Q: The target is a gammaproteobacterial molybdate-transporting ATPase, possibly just one domain of it: MRRLLSELALELAQGECIALMGDSGCGKTTLLNLIAGLEPMQQGKIQVAGFSFNGASEAQLSKLRKQHLGIIFQQFNLLSSLTVRDNIEFSARLANRFDANLCLRLATELGIKPLFDRLPATLSGGEMQRVAIARALAARPKLLLADEPTGDLDDNNSIKVVTQLLRLANFQQVGLLLVTHSKRVARRMDKIYRLSEGKLTLLTDESD

The starting design is a 78-residue minibinder: PSPEEQKAKDDADAEEDMKIKMRFIAQYLGKELAALIEGVRPSKAQLKDHLLALLAAKTPEERAKLVIDFAKRIKAQQ

Here is the predicted structure of the unmutated complex.
Amino acid sequence: MRRLLSELALELAQGECIALMGDSGCGKTTLLNLIAGLEPMQQGKIQVAGFSFNGASEAQLSKLRKQHLGIIFQQFNLLSSLTVRDNIEFSARLANRFDANLCLRLATELGIKPLFDRLPATLSGGEMQRVAIARALAARPKLLLADEPTGDLDDNNSIKVVTQLLRLANFQQVGLLLVTHSKRVARRMDKIYRLSEGKLTLLTDESD
Amino acid sequence: PSPEEQKAKDDADAEEDMKIKMRFIAQYLGKELAALIEGVRPSKAQLKDHLLALLAAKTPEERAKLVIDFAKRIKAQQ
């Protein structure tokens, strides 16, 4: 049995963007999976935008995921048999929040509108990640979880993608929790937390 | 690498890719329905057709029926 995080308290204000850093194996992916409802919470309190995750039933977690949560994966995780357009619309349509104007705006802002009819296999890594960002935001989440969202990109593309993500998250007032090993990426966030030995600590800007 | 070693690596990569996709899909369909899709181990073409049907459906009840029917159909073909 993997050791689980306990007695953690994390609050993220609406529209706030925070970075989560920590050594490999410290529990960052476990924390994201707990917030996403993909692993059961044993103890502790996590509250995001007024939603509590401790003690939540599967039905409550399913509703939260459908209505309020967007997830961006490091490996893009696009549905390879669907076009770019269908990938972007997938989350919004299944959440019953599809808005064609929002989808068009996201695609335009991310520079992927010309790619609408292409399949993911024809895209660069940066293009695929921008599609994944559009898909996550198209459902109009209140919280966006990003697990190493630029880990497969070079440094210049990583900063470009993060900048686009932050601008769009701010515009939509979406809270962002971003897991990263990159100090350059983390410094773009409002706050940086480090997870170590099951505890979150806020890093001051003067330490690095 | 031998042909057998390459196939084993390809199979492991395909298994991991399916798990990642099902994590995403479970966000919207729920764990039980996503597990039904994963459990019948559909081909890429079968999964594509199913995802398009889910996009066209208008209600959670329609989506649940589509998944159940899909799982039955794919299992019967095996």

How does it sit?

A: Helix 1 lays F24 against the target's F73, L79 and F90, with Q27 and Y28 making hydrogen bonds alongside. Helix 3 covers the target's L82 and F90, while helices 2 and 4 contribute K31 and R63. Every structure and outcome here is computed, and none is measured.

Q: What's the binding verdict on G30I with K44L?

A: Unfavorable: weaker predicted binding. G30, in a loop, grazes the target's S62, and K44, in helix 3, grazes its S81. The variant has no reliable placement, which such faint contacts don't explain.

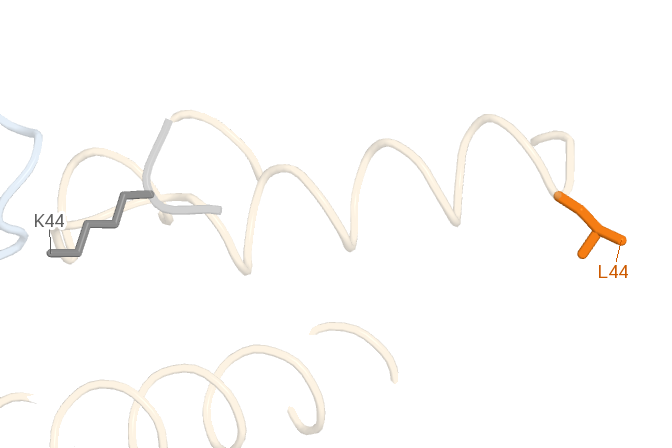
K44L overlaid on the earlier pose, old side chain gray and new orange, with no target residue (blue in other close-ups) near enough to draw. Dashes in these pictures mark polar contacts in a single prediction; the text counts only contacts that most of the models share.

Q: What is the expected outcome of Y28D with L55F?

A: Probably diminished binding. Y28 hydrogen-bonds to the target's S91 and leans on its L94, while L55 meets target D86, F90 and R93. The new pose is uncertain; either charge or added bulk may disrupt this largely nonpolar patch.

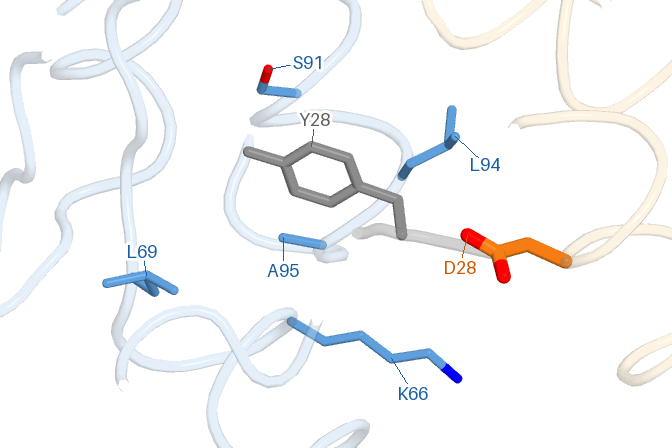
Y28D overlaid on the earlier pose, near target S91, L94 and A95.

Q: Does A26I with Q27S improve the fit?

A: No, modelled binding worsens. A26 only brushes the target's R65, but Q27 hydrogen-bonds to the backbone of target L69. Serine may be too short for that, though no dependable pose shows it.

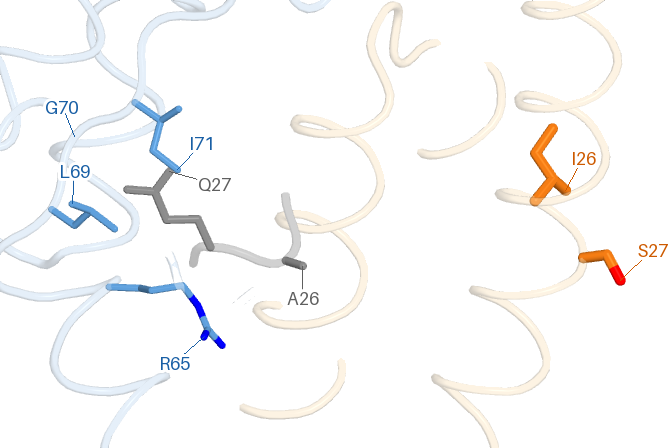
A26I and Q27S overlaid on the earlier pose, near target R65, L69 and I71.

Q: Does K31R favor or disfavor binding?

A: It is predicted to disfavor it. K31 rests against the target's L38, and the arginine variant cannot be placed reliably. Charge is preserved, so shape may matter here.

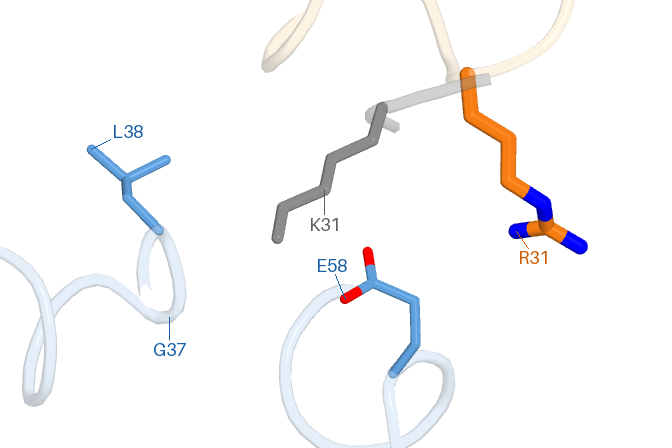
K31R overlaid on the earlier pose, near target G37, L38 and E58.

Q: Does P60D show enhanced affinity over the current lead, still the starting design?

A: Yes, greatly enhanced in the prediction, and it becomes the current lead. Proline here in helix 4 has no lasting target contact. Aspartate forms a salt bridge with the target's K66 and a hydrogen bond to its N96, plausibly anchoring this helix.

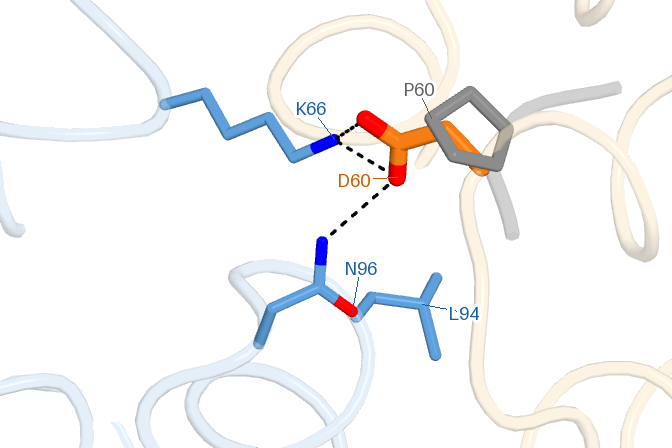
P60D with target K66, L94 and N96.

Q: Is Q27Y with K31L predicted to improve on that lead?

A: No, it is a large step backward. In the lead, Q27 hydrogen-bonds to the target backbone at R65 and L69, and K31 forms a salt bridge with target E58. The new pose is unresolved, but leucine cannot pair charges, and tyrosine may not fit glutamine's place.

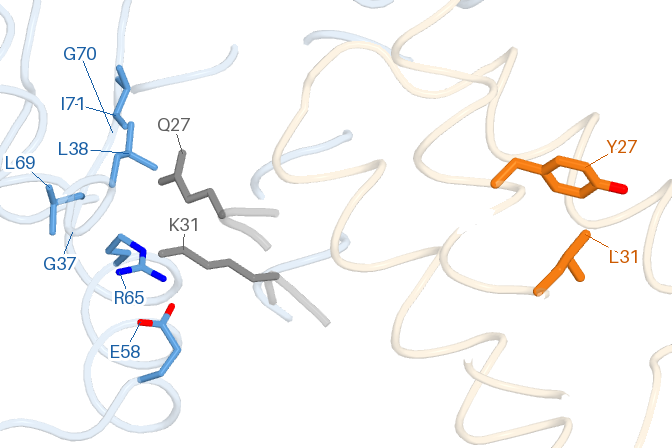
Q27Y and K31L overlaid on the earlier pose, near target E58, R65 and L69.

Q: What's the verdict on F24T?

A: Unfavorable: much weaker predicted binding. F24 nestles among the target's F73, F90 and R135. Small, polar threonine probably cannot fill the ring's space, and no clear pose emerges.

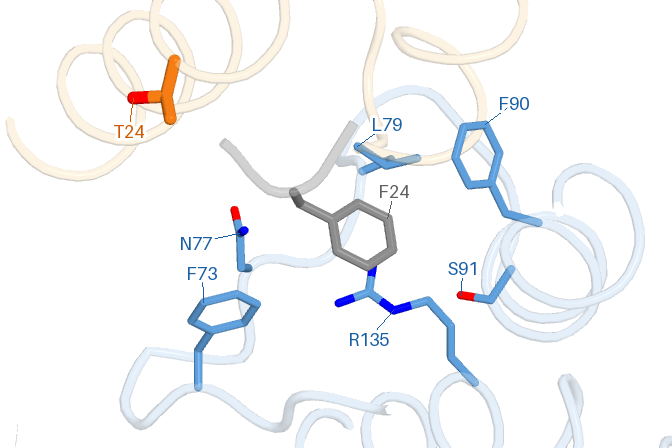
F24T overlaid on the earlier pose, near target F73, F90 and R135.

Q: What is expected from L29V with L55V?

A: Probably much diminished binding. At position 29 in helix 1, valine scarcely reaches the target's L94, where leucine rests. V55 keeps target F90 and R93 but trades D86 for L94, and binder D60 loses its bond to target N96. Shorter side chains may loosen the fit.

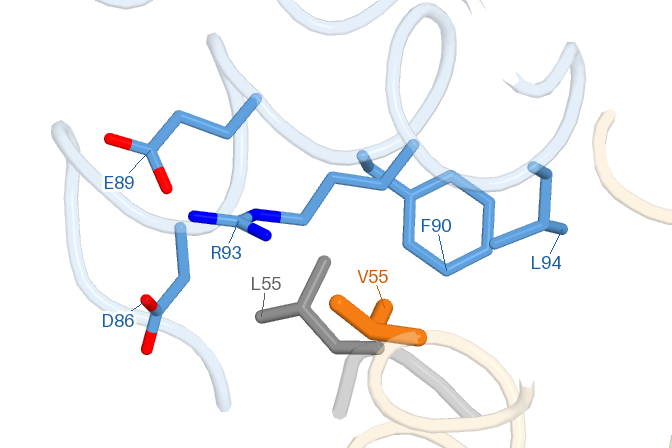
L55V with target D86, F90, R93 and L94.

Q: Does L52M with D60T improve complementarity?

A: No, computed binding worsens sharply. In helix 3, methionine only skims the target's L82, where leucine sits closely. T60 keeps the hydrogen bond to target N96 but loses the salt bridge with K66. That suggests the charge matters, though either change could be responsible.

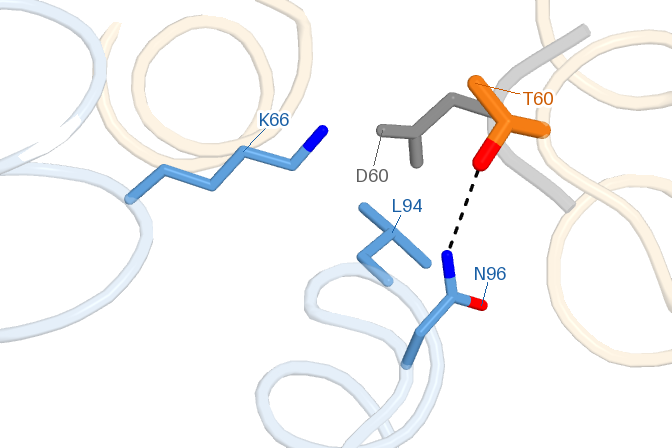
D60T with target K66, L94 and N96.

Q: Does F24Y with K31Y favor binding?

A: It strongly disfavors predicted binding. One change adds a hydroxyl to the ring lying against the target's F73 and F90; the other removes the charge paired with target E58. Without a trustworthy pose, both remain plausible causes.

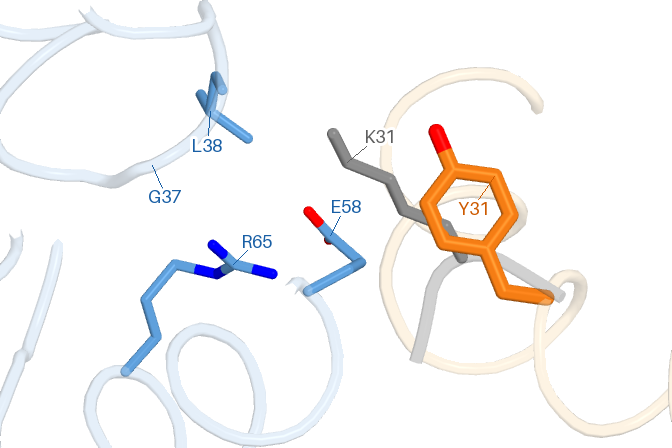
K31Y overlaid on the earlier pose, near target L38, E58 and R65.

Q: Does K44H with R63H enhance affinity?

A: No, expected affinity is greatly diminished. H44 gains a hydrogen bond to the target's S81. H63 still touches target L94 but lacks arginine's hydrogen bonds to N96 and the R93 backbone. Elsewhere, binder Y28 loses its bond to target S91, while binder R23 gains a salt bridge with target D147. The losses apparently outweigh the gains.

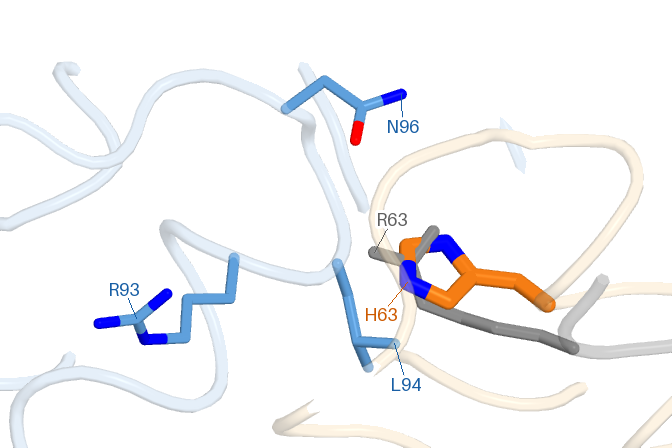
R63H with target R93, L94 and N96.

Q: Is R63A alone predicted to be an improvement?

A: No, it is a large step backward. Alanine removes a positive charge near the target's K66, but also the side chain that bonds to target R93 and N96. No convincing pose remains, suggesting arginine's contacts outweigh any repulsion.

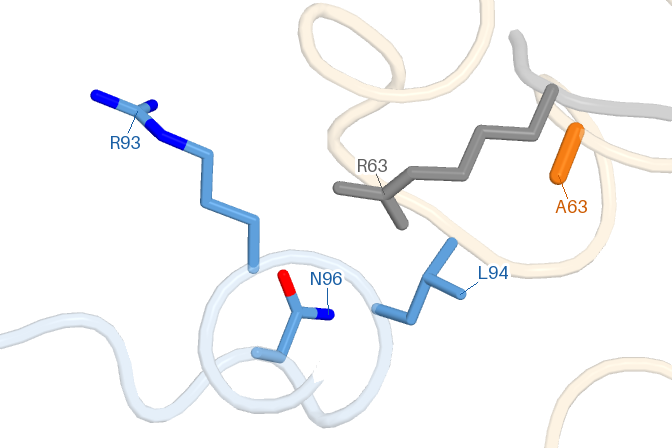
R63A with target R93, L94 and N96.

Q: What's the verdict on L51E with D60P?

A: Unfavorable: far weaker modelled binding, with no settled pose. Restoring proline gives up aspartate's links to the target's K66 and N96. L51, in helix 3, lies against target L82 and F90, nonpolar neighbors unlikely to suit glutamate.

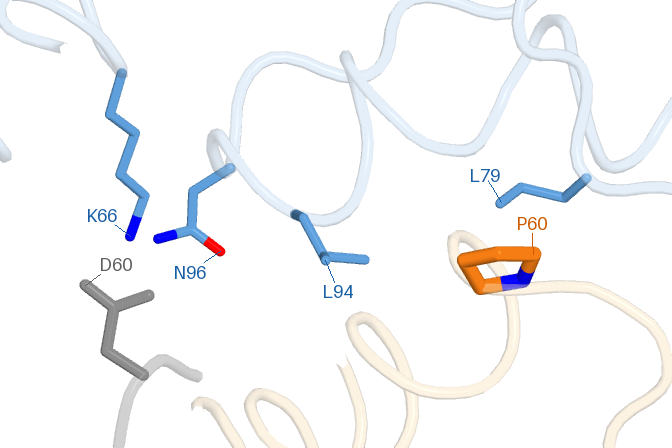
D60P overlaid on the earlier pose, near target K66, L94 and N96.

Q: What is the expected outcome of I37Y with K44Q?

A: Probably improved binding, and both changes join the current lead. Neither residue at position 37, in helix 2, steadily touches the target, and Q44 drops lysine's faint contact with target S81. Meanwhile, D17 in helix 1 gains contact with target L79 and hydrogen bonds to S80. The benefit may be indirect, since the changed residues' contacts don't explain it.

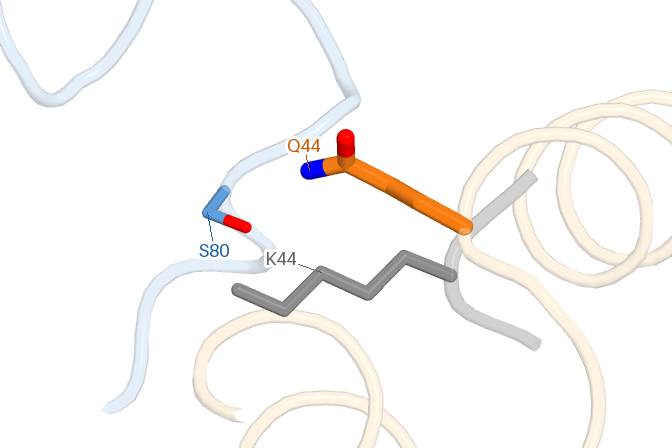
K44Q with target S80.

Q: Does Q27R improve the fit?

A: No, predicted binding worsens. Arginine rests on the target's I71 but loses glutamine's hydrogen bonds to the backbone of target R65 and L69. A neutral amide seems better matched to that stretch.

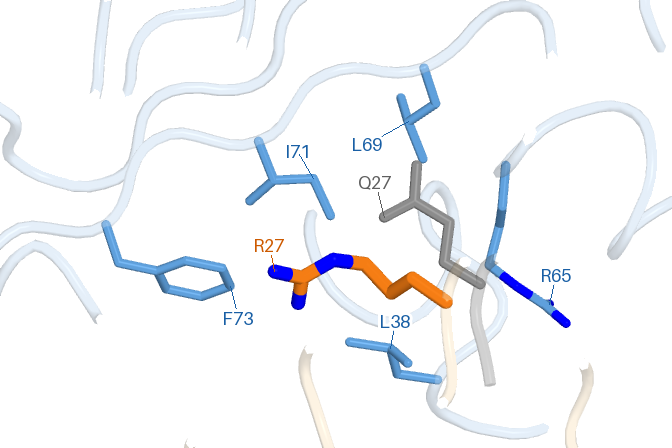
Q27R with target R65, L69 and I71.

Q: Does D17V with Y28L favor or disfavor binding?

A: It strongly disfavors computed binding. Valine loses all of aspartate's contacts, including hydrogen bonds to the target's S80 and S81. L28 keeps target S91 and L94 and adds F90, but loses K66 and A95. Both the polar anchor and the broad ring may matter.

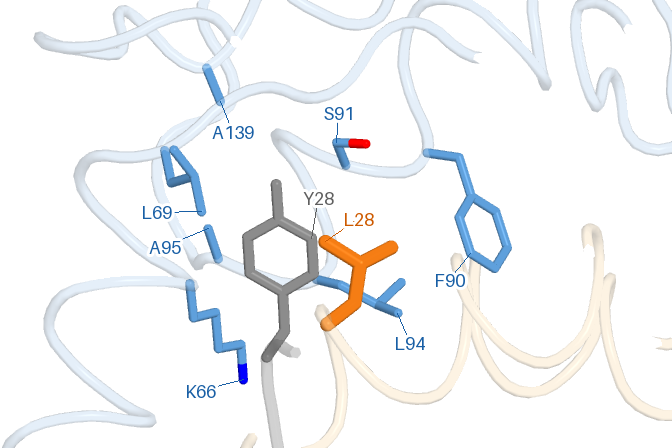
Y28L with target K66, F90, S91, L94 and A95.

Q: Does K21L with L52F enhance affinity over the current lead?

A: Yes, predicted affinity is enhanced, and both changes are kept. In helix 1, lysine only brushes the target's L79, whereas leucine settles against its F90. F52 retains contact with target L82 using a larger side chain. Fuller nonpolar coverage may explain the gain, though neither change is tested alone.

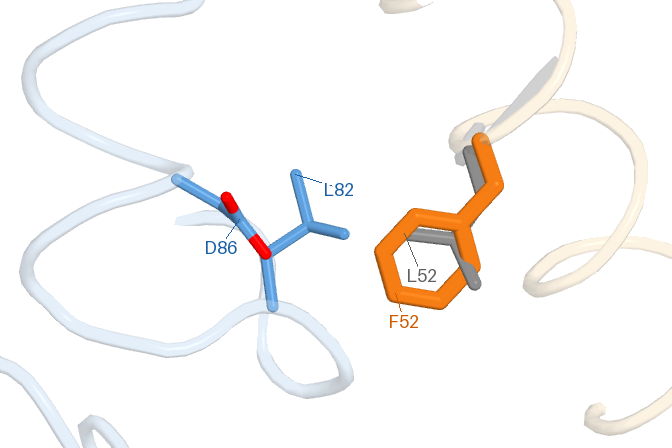
L52F with target L82 and D86.

Q: Which design is best overall?

A: The one carrying K21L, I37Y, K44Q, L52F and P60D, which has a confidently modelled interface and far better predicted binding than the start: PSPEEQKAKDDADAEEDMKILMRFIAQYLGKELAALYEGVRPSQAQLKDHLFALLAAKTDEERAKLVIDFAKRIKAQQ

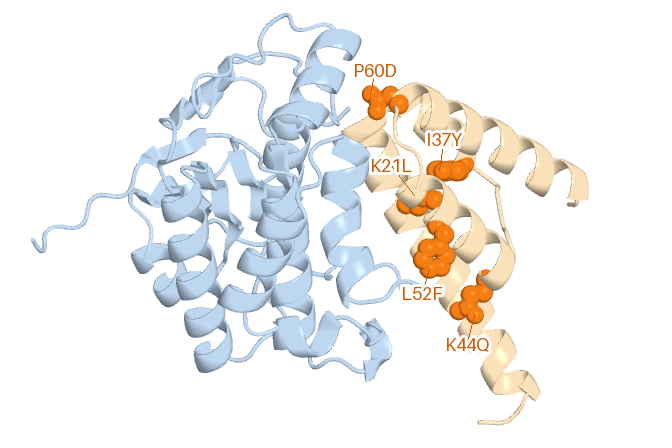
The final complex, target pale blue and binder pale orange, with side chains that differ from the start as orange spheres.

Q: What does this target want from a binder?

A: The predictions favor a nonpolar center: binder L21, F24, Y28, L51, F52 and L55 over the target's L79, L82, F90 and L94. Around it they favor matched polar partners: D60 for target K66 and N96, R63 for target N96 and the R93 backbone, Q27 for the target's L69 backbone, K31 for target E58, and D17 for target S80.

Single changes support binder F24, Q27, K31, D60 and R63 most directly; the others rest on paired changes. The predictions argue against shrinking the central side chains, putting charge among them, or removing the surrounding hydrogen bonds and salt bridges. Even a like-for-like change such as K31R can lower expected affinity.